The starting design is an 84-residue minibinder that lays a short strand and two helices against its target, a bacterial SRPBCC domain-containing protein.

Target sequence: MLAKISIATLVKKNLLDTWSAYTNPKDIIIWNAASIDWHTTEVTIDFQVGGKFNFRMEAKDGSFGFDFCGTYTQIIPQQLIAYTIDDSRNVIVHFETAEENNTQITIDFEAENQNPLEQQQQGWQAILDNFKKHVENKA

Starting binder: QTQTARRDGAKRRSSSSASDAISSSLGLLLAFIHFYIMQQVEEAMDDDEDEETKERKRREARKEARRVMRSMAREYLRARRRRQ

Computed backbone of the complex, before any changes:
């Protein structure tokens, strides 16, 4: 049984705009990186239960790259996205309206056992924080 | 229903890391170690250092992060082969 990690952020944008930015490939390609040193170069999504996604993630200096791949297992519009990563770890993303028409995002995911839990939490949180920055800076 | 986005001016990576079969979890692990090393270097910087010095430290940190990522990827793949 894998340990589970939970991360969260508050996005100062309404639910529809936040959901749209989380699911639109043109947004994902901008925010899906933990730091300035990485970027996503291609996003392919079949956004439906049973559909697959592939995010090509690369270090900007060209030293490394990989495909982040998974399959959607549950989608409840503007509330929940669940998926399984290609190595069978489950992820659930929750969306909820908060005060002042902001959006609370919580992500619960199964940890892998090869890396300390804190490093996994920090990495996933960094990407989520970059998402928050992206959404809040959109016109 | 498949939607795709690709960065303007980006070319498909054709030569780097194509020989390695890397799972999503190993890829994230390596990216997160890179992030972690860079974060440690940023936290250690003196606010009073000039920008040229800070940028030199960042360049050196990127070299170290790359070395660590390659070493860990190699060790992971070696361990995987032993289990096969």
């Amino acid at each position: 049984m894998l340990a589970k990690i939970s991360i969260a952020t508050l996005v100062k944008k309404n639910l529809l705009d936040t959901w749209s930015a989380y699911t639109n490939p043109k947004d994902i390609i901008i925010w899906n990186a933990a730091s300035i040193d990485w970027h996503t170069t291609e996003v392919t999504i079949d956004f439906q239960v049973g559909g697959k996604f592939n995010f090509r993630m690369e270090a900007k200096d060209g030293s490394f790259g990989f495909d982040f791949c998974g399959t959607y297992t549950q989608i409840i519009p503007q509330q929940l996205i669940a998926y399984t990563i290609d190595d069978s770890r489950n992820v659930i993303v929750h969306f909820e309206t908060a005060e002042e028409n902001n959006t609370q995002i919580t992500i619960d995911f199964e940890a892998e056992n090869q890396n300390p839990l804190e490093q996994q939490q920090q990495g996933w949180q960094a990407i989520l924080d970059n998402f928050k920055k992206h959404v809040e800076n959109k016109a | 229903q498949t939607q795709t986005a690709r960065r303007d001016g980006a070319k498909r990576r054709s030569s780097s890391s194509a020989s390695d079969a890397i799972s999503s979890s190993l890829g994230l692990l390596l990216a997160f170690i890179h992030f972690y090393i860079m974060q440690q270097v940023e936290e250690a910087m003196d606010d009073d250092e000039d920008e040229e010095t800070k940028e030199r430290k960042r360049r050196e940190a990127r070299k170290e992060a790359r070395r660590v990522m390659r070493s860990m990827a190699r060790e992971y793949l070696r361990a995987r082969r032993r289990r096969q």

The binder's strand pairs with the target's strand along Val43 and Ile45. Its first helix sets Ser24 beside target Asp86, Leu28 against target Phe66, Phe68 and Trp124, and Phe32 against a target helix. The second helix adds a salt bridge from Arg62 to target Asp37. All structures and binding effects here come from computation, not measurement. Mutations are always in the binder, and each variant is built on the running best, initially the starting design.

The first variant has glutamine in place of Arg7, leucine in place of Phe32 and alanine in place of Gln39. Predicted binding is reduced. Gln7 keeps the backbone pairing with target Thr41 but loses the hydrogen bond to target Ile29, while Leu32 no longer reaches target Trp124 and Ile127. Binder Gln39 was only marginally involved, so the other mutations are the likelier causes.

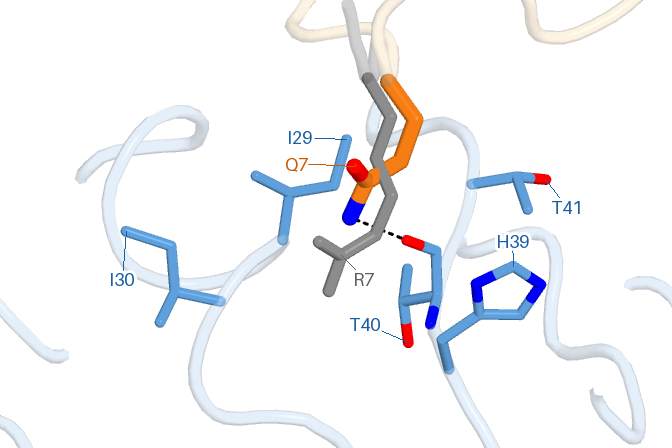
Glutamine in place of Arg7 near target Ile29, His39 and Thr41, with the old side chain gray, the new one orange and target residues blue. In every panel, a dashed line is a polar contact in that particular model; the description keeps to bonds found in a majority of the models.

Valine in place of Arg13 with arginine in place of Ser24 gives a poorer predicted binder. Serine hydrogen-bonds to target Asp86 and the backbone of target Asp67 and Cys69. Arginine trades that network for a salt bridge to the same Asp86, and neighboring binder Ser25 loses its hydrogen bonds. Val13 also gives up a salt bridge to target Glu58, so either mutation could contribute.

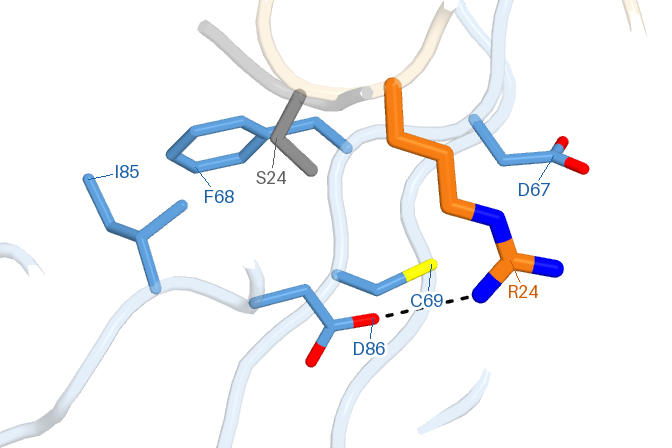
Arginine in place of Ser24, beside target Asp67, Cys69 and Asp86.

With valine in place of Ala5 and phenylalanine in place of Tyr36, predicted binding is essentially unchanged. Val5 preserves the strand pairing and extends to target Ile29, whereas Phe36 only grazes target Gln119, which tyrosine rests against. These effects may be small, or may cancel.

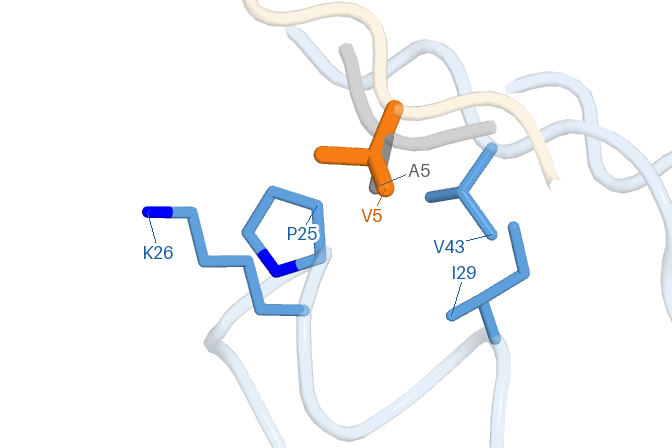
Valine in place of Ala5, with target Pro25, Lys26, Ile29 and Val43.

Lysine in place of Gln1 plus aspartate in place of Ser24 is expected to reduce affinity. Lys1 gains a backbone hydrogen bond to target Asp46. Asp24 bonds to the backbone of target Asp86 but brings a negative charge close to that residue's carboxylate. Repulsion and the loss of serine's bonds to the target strand are plausible costs.

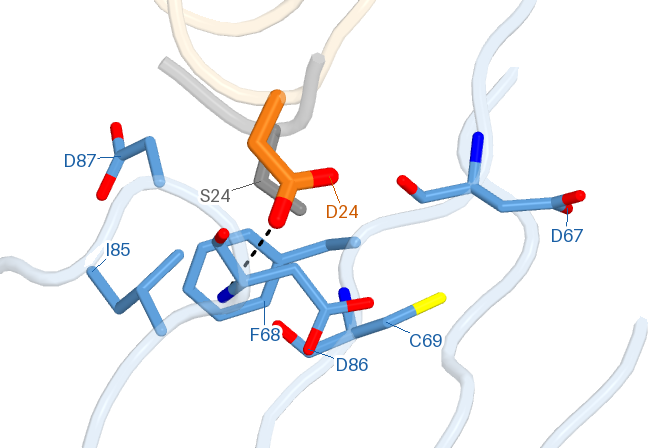
Aspartate in place of Ser24, near target Phe68, Ile85 and Asp86.

The modelled interaction holds about steady with serine in place of Arg13 and phenylalanine in place of Tyr36. Position 13 exchanges its salt bridge to target Glu58 for a backbone hydrogen bond, and no longer puts a positive charge near target Arg56. Attraction and repulsion may have roughly balanced there. Phe36 stays against target Gln119.

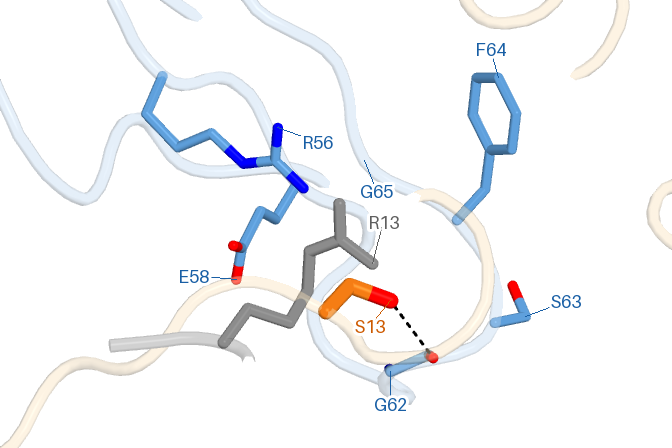
Serine in place of Arg13, alongside target Arg56 and Glu58.

Next come valine in place of Ser24, isoleucine in place of Leu30 and tyrosine in place of Met38, and the modelled interaction gets weaker. Ile30 retains the contact with target Phe64, and position 38 contributes little contact either way. That points tentatively to Val24, which touches target Phe68 and Ile85 but has no hydroxyl to sustain serine's hydrogen bonds.

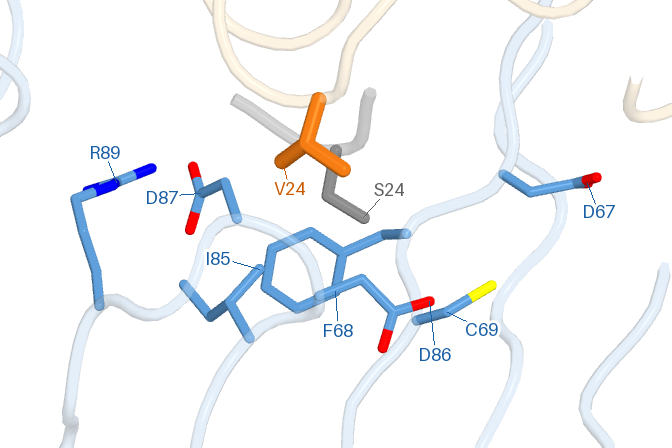
Valine in place of Ser24, among target Phe68, Ile85 and Asp86.

Glutamine in place of Ala5, paired with phenylalanine in place of Tyr36, leaves predicted binding about the same. Like valine, Gln5 reaches target Ile29 and keeps the pairing with target Val43, while Phe36 has little hold on the target. Strand pairing uses backbone atoms, which may explain why such different side chains fit at position 5.

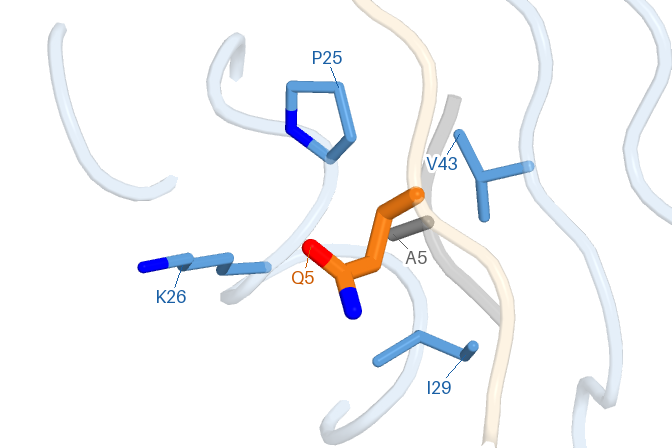
Glutamine in place of Ala5, with target Pro25, Lys26, Ile29 and Val43.

A variant carrying leucine in place of Phe32, phenylalanine in place of His34 and alanine in place of Arg70 is a poorer predicted binder. Leu32 again falls short of target Trp124 and Ile127. Phe34 lies against target Asp37 and Trp38 as histidine does, but offers them no polar group, and binder Arg70 had scant contact to lose. Leu32 is a recurring suspect, though no variant isolates it.

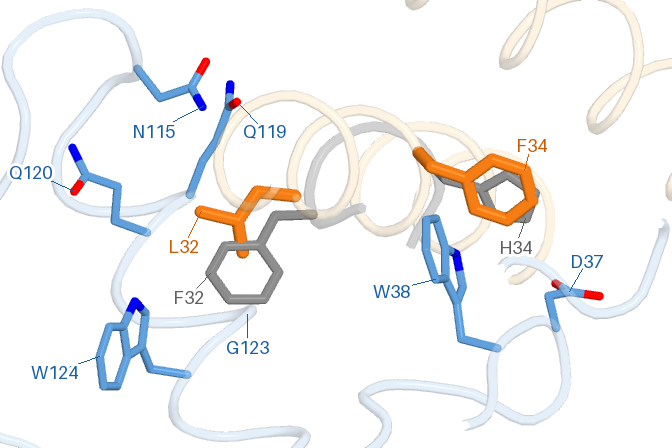
Leucine in place of Phe32 and phenylalanine in place of His34, near target Asp37, Trp38, Gly123 and Trp124.

Combining methionine in place of Leu28, leucine in place of His34 and tryptophan in place of Phe35 is expected to reduce affinity sharply. Met28 loses contact with target Trp124, Leu34 keeps histidine's neighbors, and Trp35 adds target Gln122. Such modest shifts don't explain so large a drop. Reshaping several central side chains together may spoil the helix's fit.

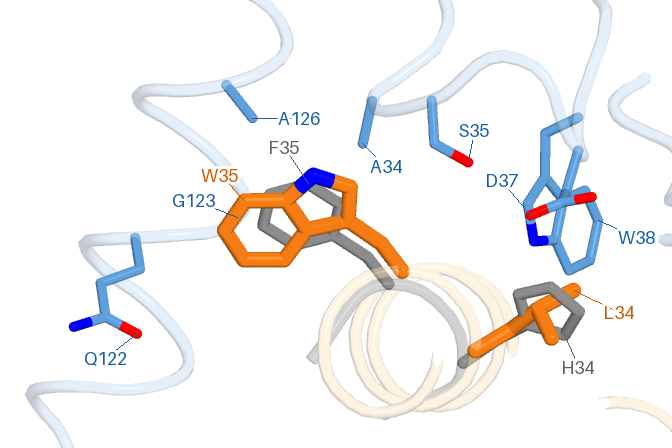
Tryptophan in place of Phe35 and leucine in place of His34, with target Ala34, Asp37, Trp38 and Gln122.

Serine in place of Leu29, glutamine in place of Phe32 and lysine in place of Arg62 make little difference to predicted binding. The aromatic packing at position 32 disappears, but Gln32 hydrogen-bonds to target Asn115, and Ser29 to target Glu112 and Asn115. Lys62 preserves the salt bridge to target Asp37. The new polar bonds may compensate for the missing ring in a way that leucine cannot.

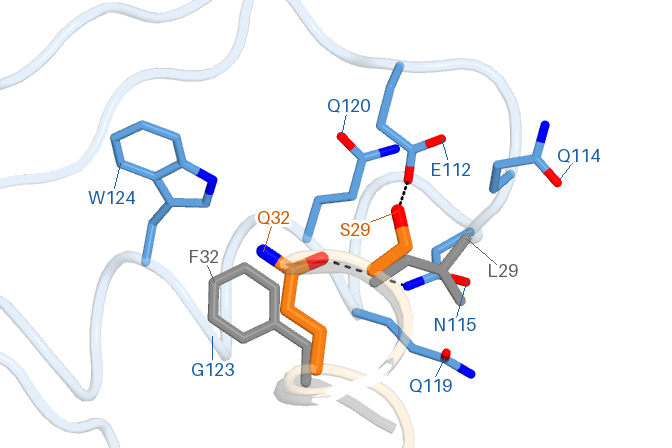
Glutamine in place of Phe32 and serine in place of Leu29, near target Glu112, Asn115 and Gln120.

For alanine in place of Arg7 with glutamate in place of Tyr76, expected affinity stays about level. Ala7 sheds arginine's contacts with target Ile29, His39 and Thr40 but retains the backbone bond to target Thr41. Glu76 loses tyrosine's hydrogen bond to target Gln114. Neither original side chain appears essential.

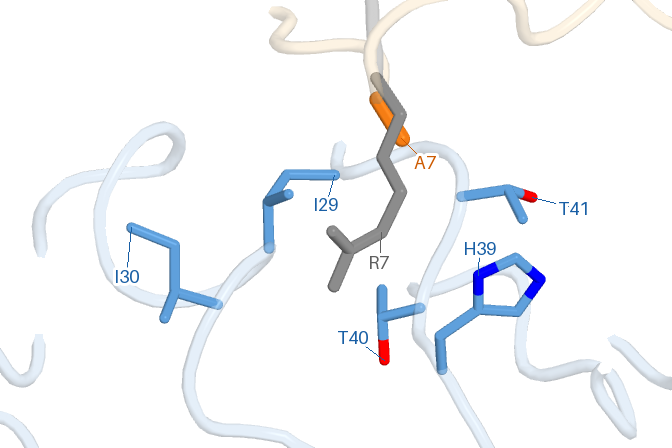
Alanine in place of Arg7, beside target Ile29, His39, Thr40 and Thr41.

Tryptophan in place of Arg13 and lysine in place of Arg66 yield a comparable predicted binder. Trp13 leaves target Glu58 to lie along target Ser63, Phe64 and Gly65, and Lys66 gains a salt bridge to target Asp61. New contacts need not bring a net gain, perhaps because charged groups give up water to make them.

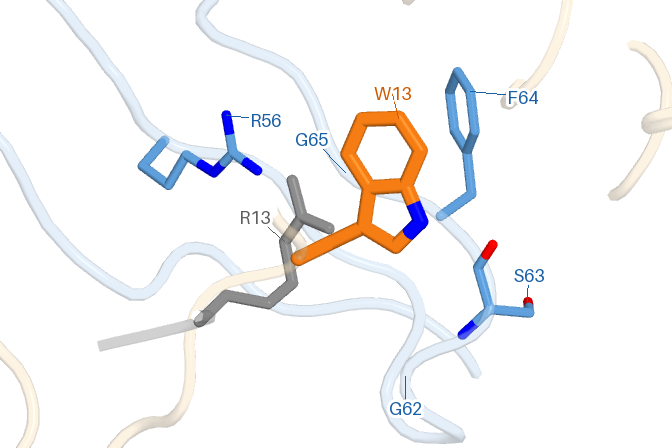
Tryptophan in place of Arg13 near target Arg56, Ser63 and Phe64, with the old binder superimposed on the new pose.

Predicted binding is reduced by aspartate in place of Thr4, proline in place of Arg7 and alanine in place of Ser24. Neither Asp4 nor Pro7 holds a lasting target contact. Proline lacks a backbone NH, and the pairing with target Thr41 that alanine preserved is gone. Ala24 still touches target Phe68 but loses serine's hydrogen bonds, so the cost could arise at either site.

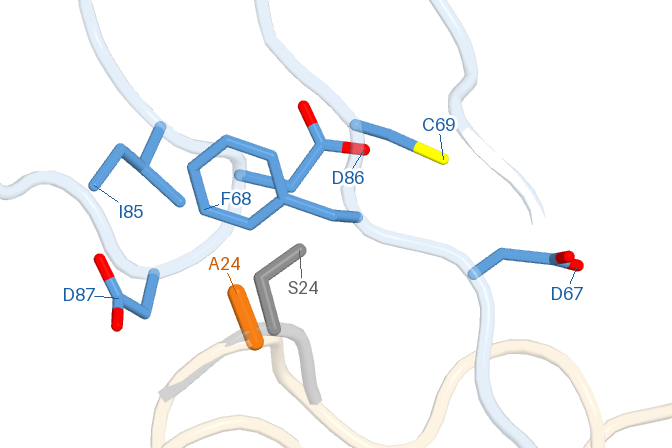
Alanine in place of Ser24, with target Asp67, Phe68, Cys69 and Asp86.

Valine in place of Thr4, asparagine in place of His34 and leucine in place of Tyr36 produce a better predicted binder. Asn34 adds a hydrogen bond to target Trp38, and Leu36 contacts target Gln122 as well as Gln119. Val4 only skims the target, as threonine does, though valine generally suits a strand. The credit can't be divided, and all three mutations carry forward as the running best.

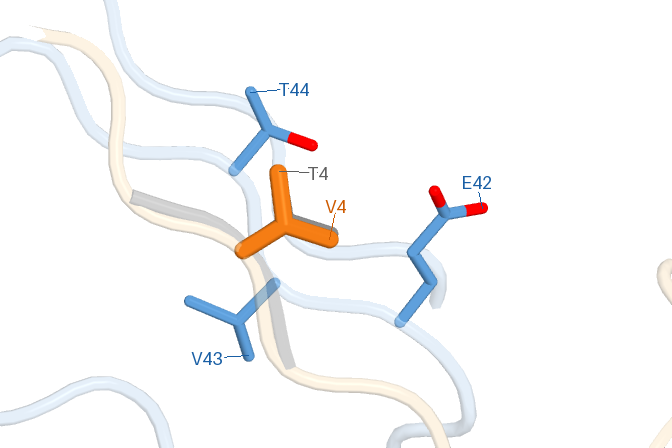
Valine in place of Thr4, opposite target Glu42, Val43 and Thr44.

On that background, histidine in place of Leu29 and tyrosine in place of Leu36 leave predicted binding roughly unchanged. His29 adds hydrogen bonds to target Asn115 and Gln119, while Tyr36 covers the same target glutamines as leucine. Leu36 may therefore be dispensable, unless His29 masks its loss. The running best keeps both leucines.

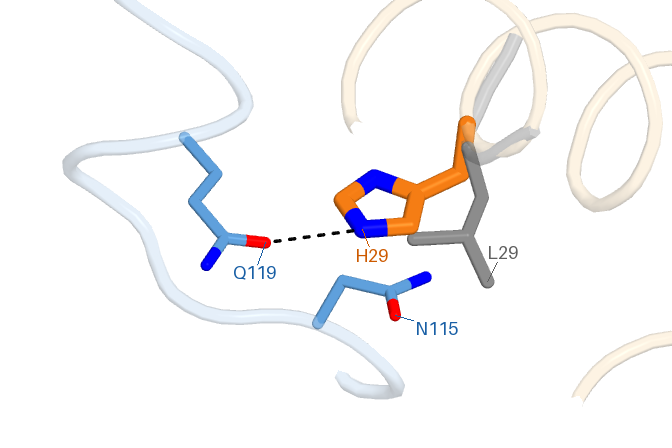
Histidine in place of Leu29, next to target Asn115 and Gln119.

With leucine in place of Gln3, histidine in place of Ser24 and threonine in place of Ala79, the modelled interaction is about as strong as before. Leu3 maintains the pairing with target Ile45, and position 79 stays off the interface. His24 loses serine's hydrogen bonds but makes its own to target Asp87 and nestles against target Phe66 and Ile85. Together with the earlier variants, this suggests the site prefers a side chain that can hydrogen-bond without carrying a charge.

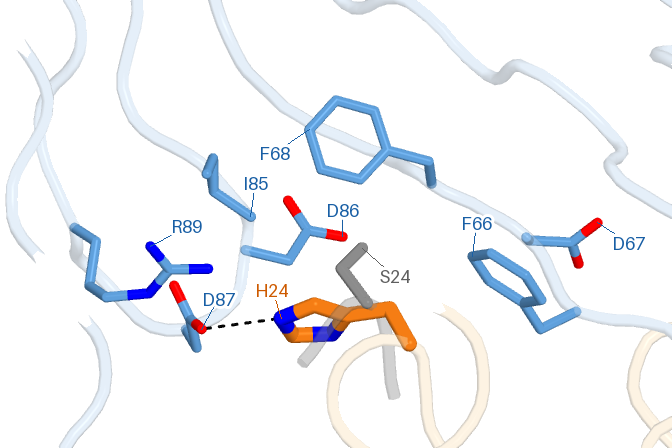
Histidine in place of Ser24, among target Phe66, Ile85 and Asp87.

Tyrosine in place of Arg6, aspartate in place of Ser25 and glutamine in place of Ala79 have little effect on expected affinity. The salt bridge to target Glu42 goes, and the binder strand slips by a residue: Tyr6 now pairs with target Val43, and Val4 with target Ile45. The new register seems to serve about as well. Asp25 swaps a hydrogen bond to target Asp87 for a close approach of like charges, while Gln79 only brushes target Gln114.

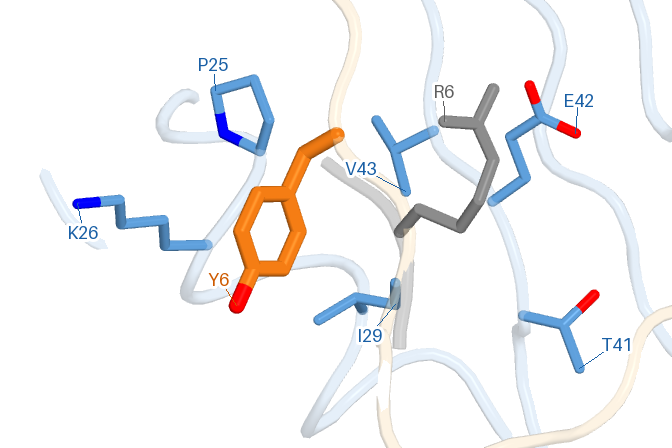
Tyrosine in place of Arg6, with target Pro25, Ile29, Glu42 and Val43.

Valine in place of Ala5 together with glutamine in place of Leu29 is expected to enhance affinity, and this becomes the running best. Val5 adds nonpolar contact with target Ile29. Gln29 stays against target Asn115, as leucine does, and its amide also hydrogen-bonds to it. Val5 brought no gain in its earlier pairing, nor did His29 with a similar bond, so the benefit may depend on glutamine's particular fit or on the combination.

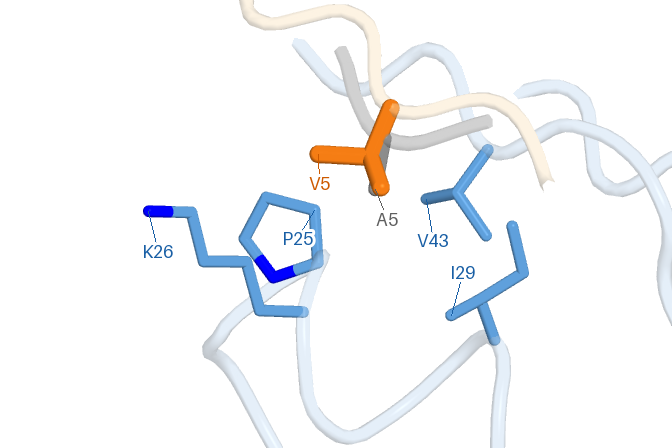
Valine in place of Ala5, beside target Pro25, Lys26, Ile29 and Val43.

That variant is the best overall, a better predicted binder than the start, with a confidently modelled interface. It differs from the start by Val4, Val5, Gln29, Asn34 and Leu36.

Final binder: QTQVVRRDGAKRRSSSSASDAISSSLGLQLAFINFLIMQQVEEAMDDDEDEETKERKRREARKEARRVMRSMAREYLRARRRRQ

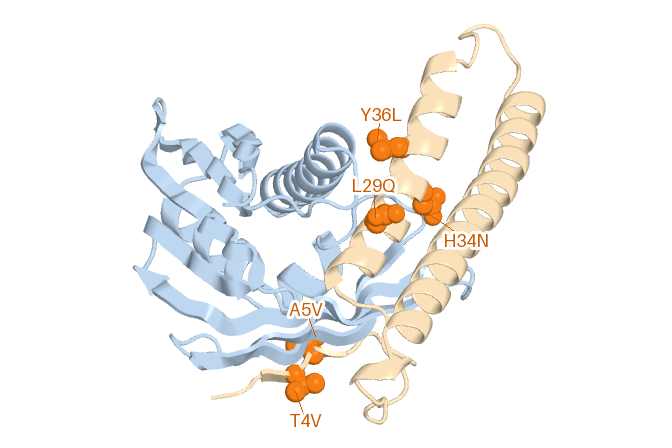
The final complex, with the target pale blue, the binder pale orange and side chains that differ from the start as orange spheres.

For this target, the predictions favor a paired strand plus a helix with a hydrophobic center and well-placed polar groups. Binder positions 3, 5 and 7 supply backbone bonds to target Ile45, Val43 and Thr41, and accept varied side chains. On the helix, the best design keeps Leu28 against target Met57, Phe66, Phe68 and Trp124, Phe32 against target Trp124 and Ile127, and Phe35 against target Ala34 and Ala126. Leu36 lies along target Gln119 and Gln122, and either arginine or lysine at binder position 62 can meet target Asp37.

Around that center, the predictions favor neutral hydrogen-bonding side chains: serine at binder position 24, with histidine tolerated, glutamine at 29 facing target Asn115, and asparagine at 34 facing target Trp38. Binder position 13 is permissive. They lean against proline at 7, arginine, aspartate or nonpolar residues at 24, leucine at 32 and hydrophobic replacements at 34, and most strongly against combining Met28, Leu34 and Trp35. Because every variant carries several mutations, each single-position preference remains an inference.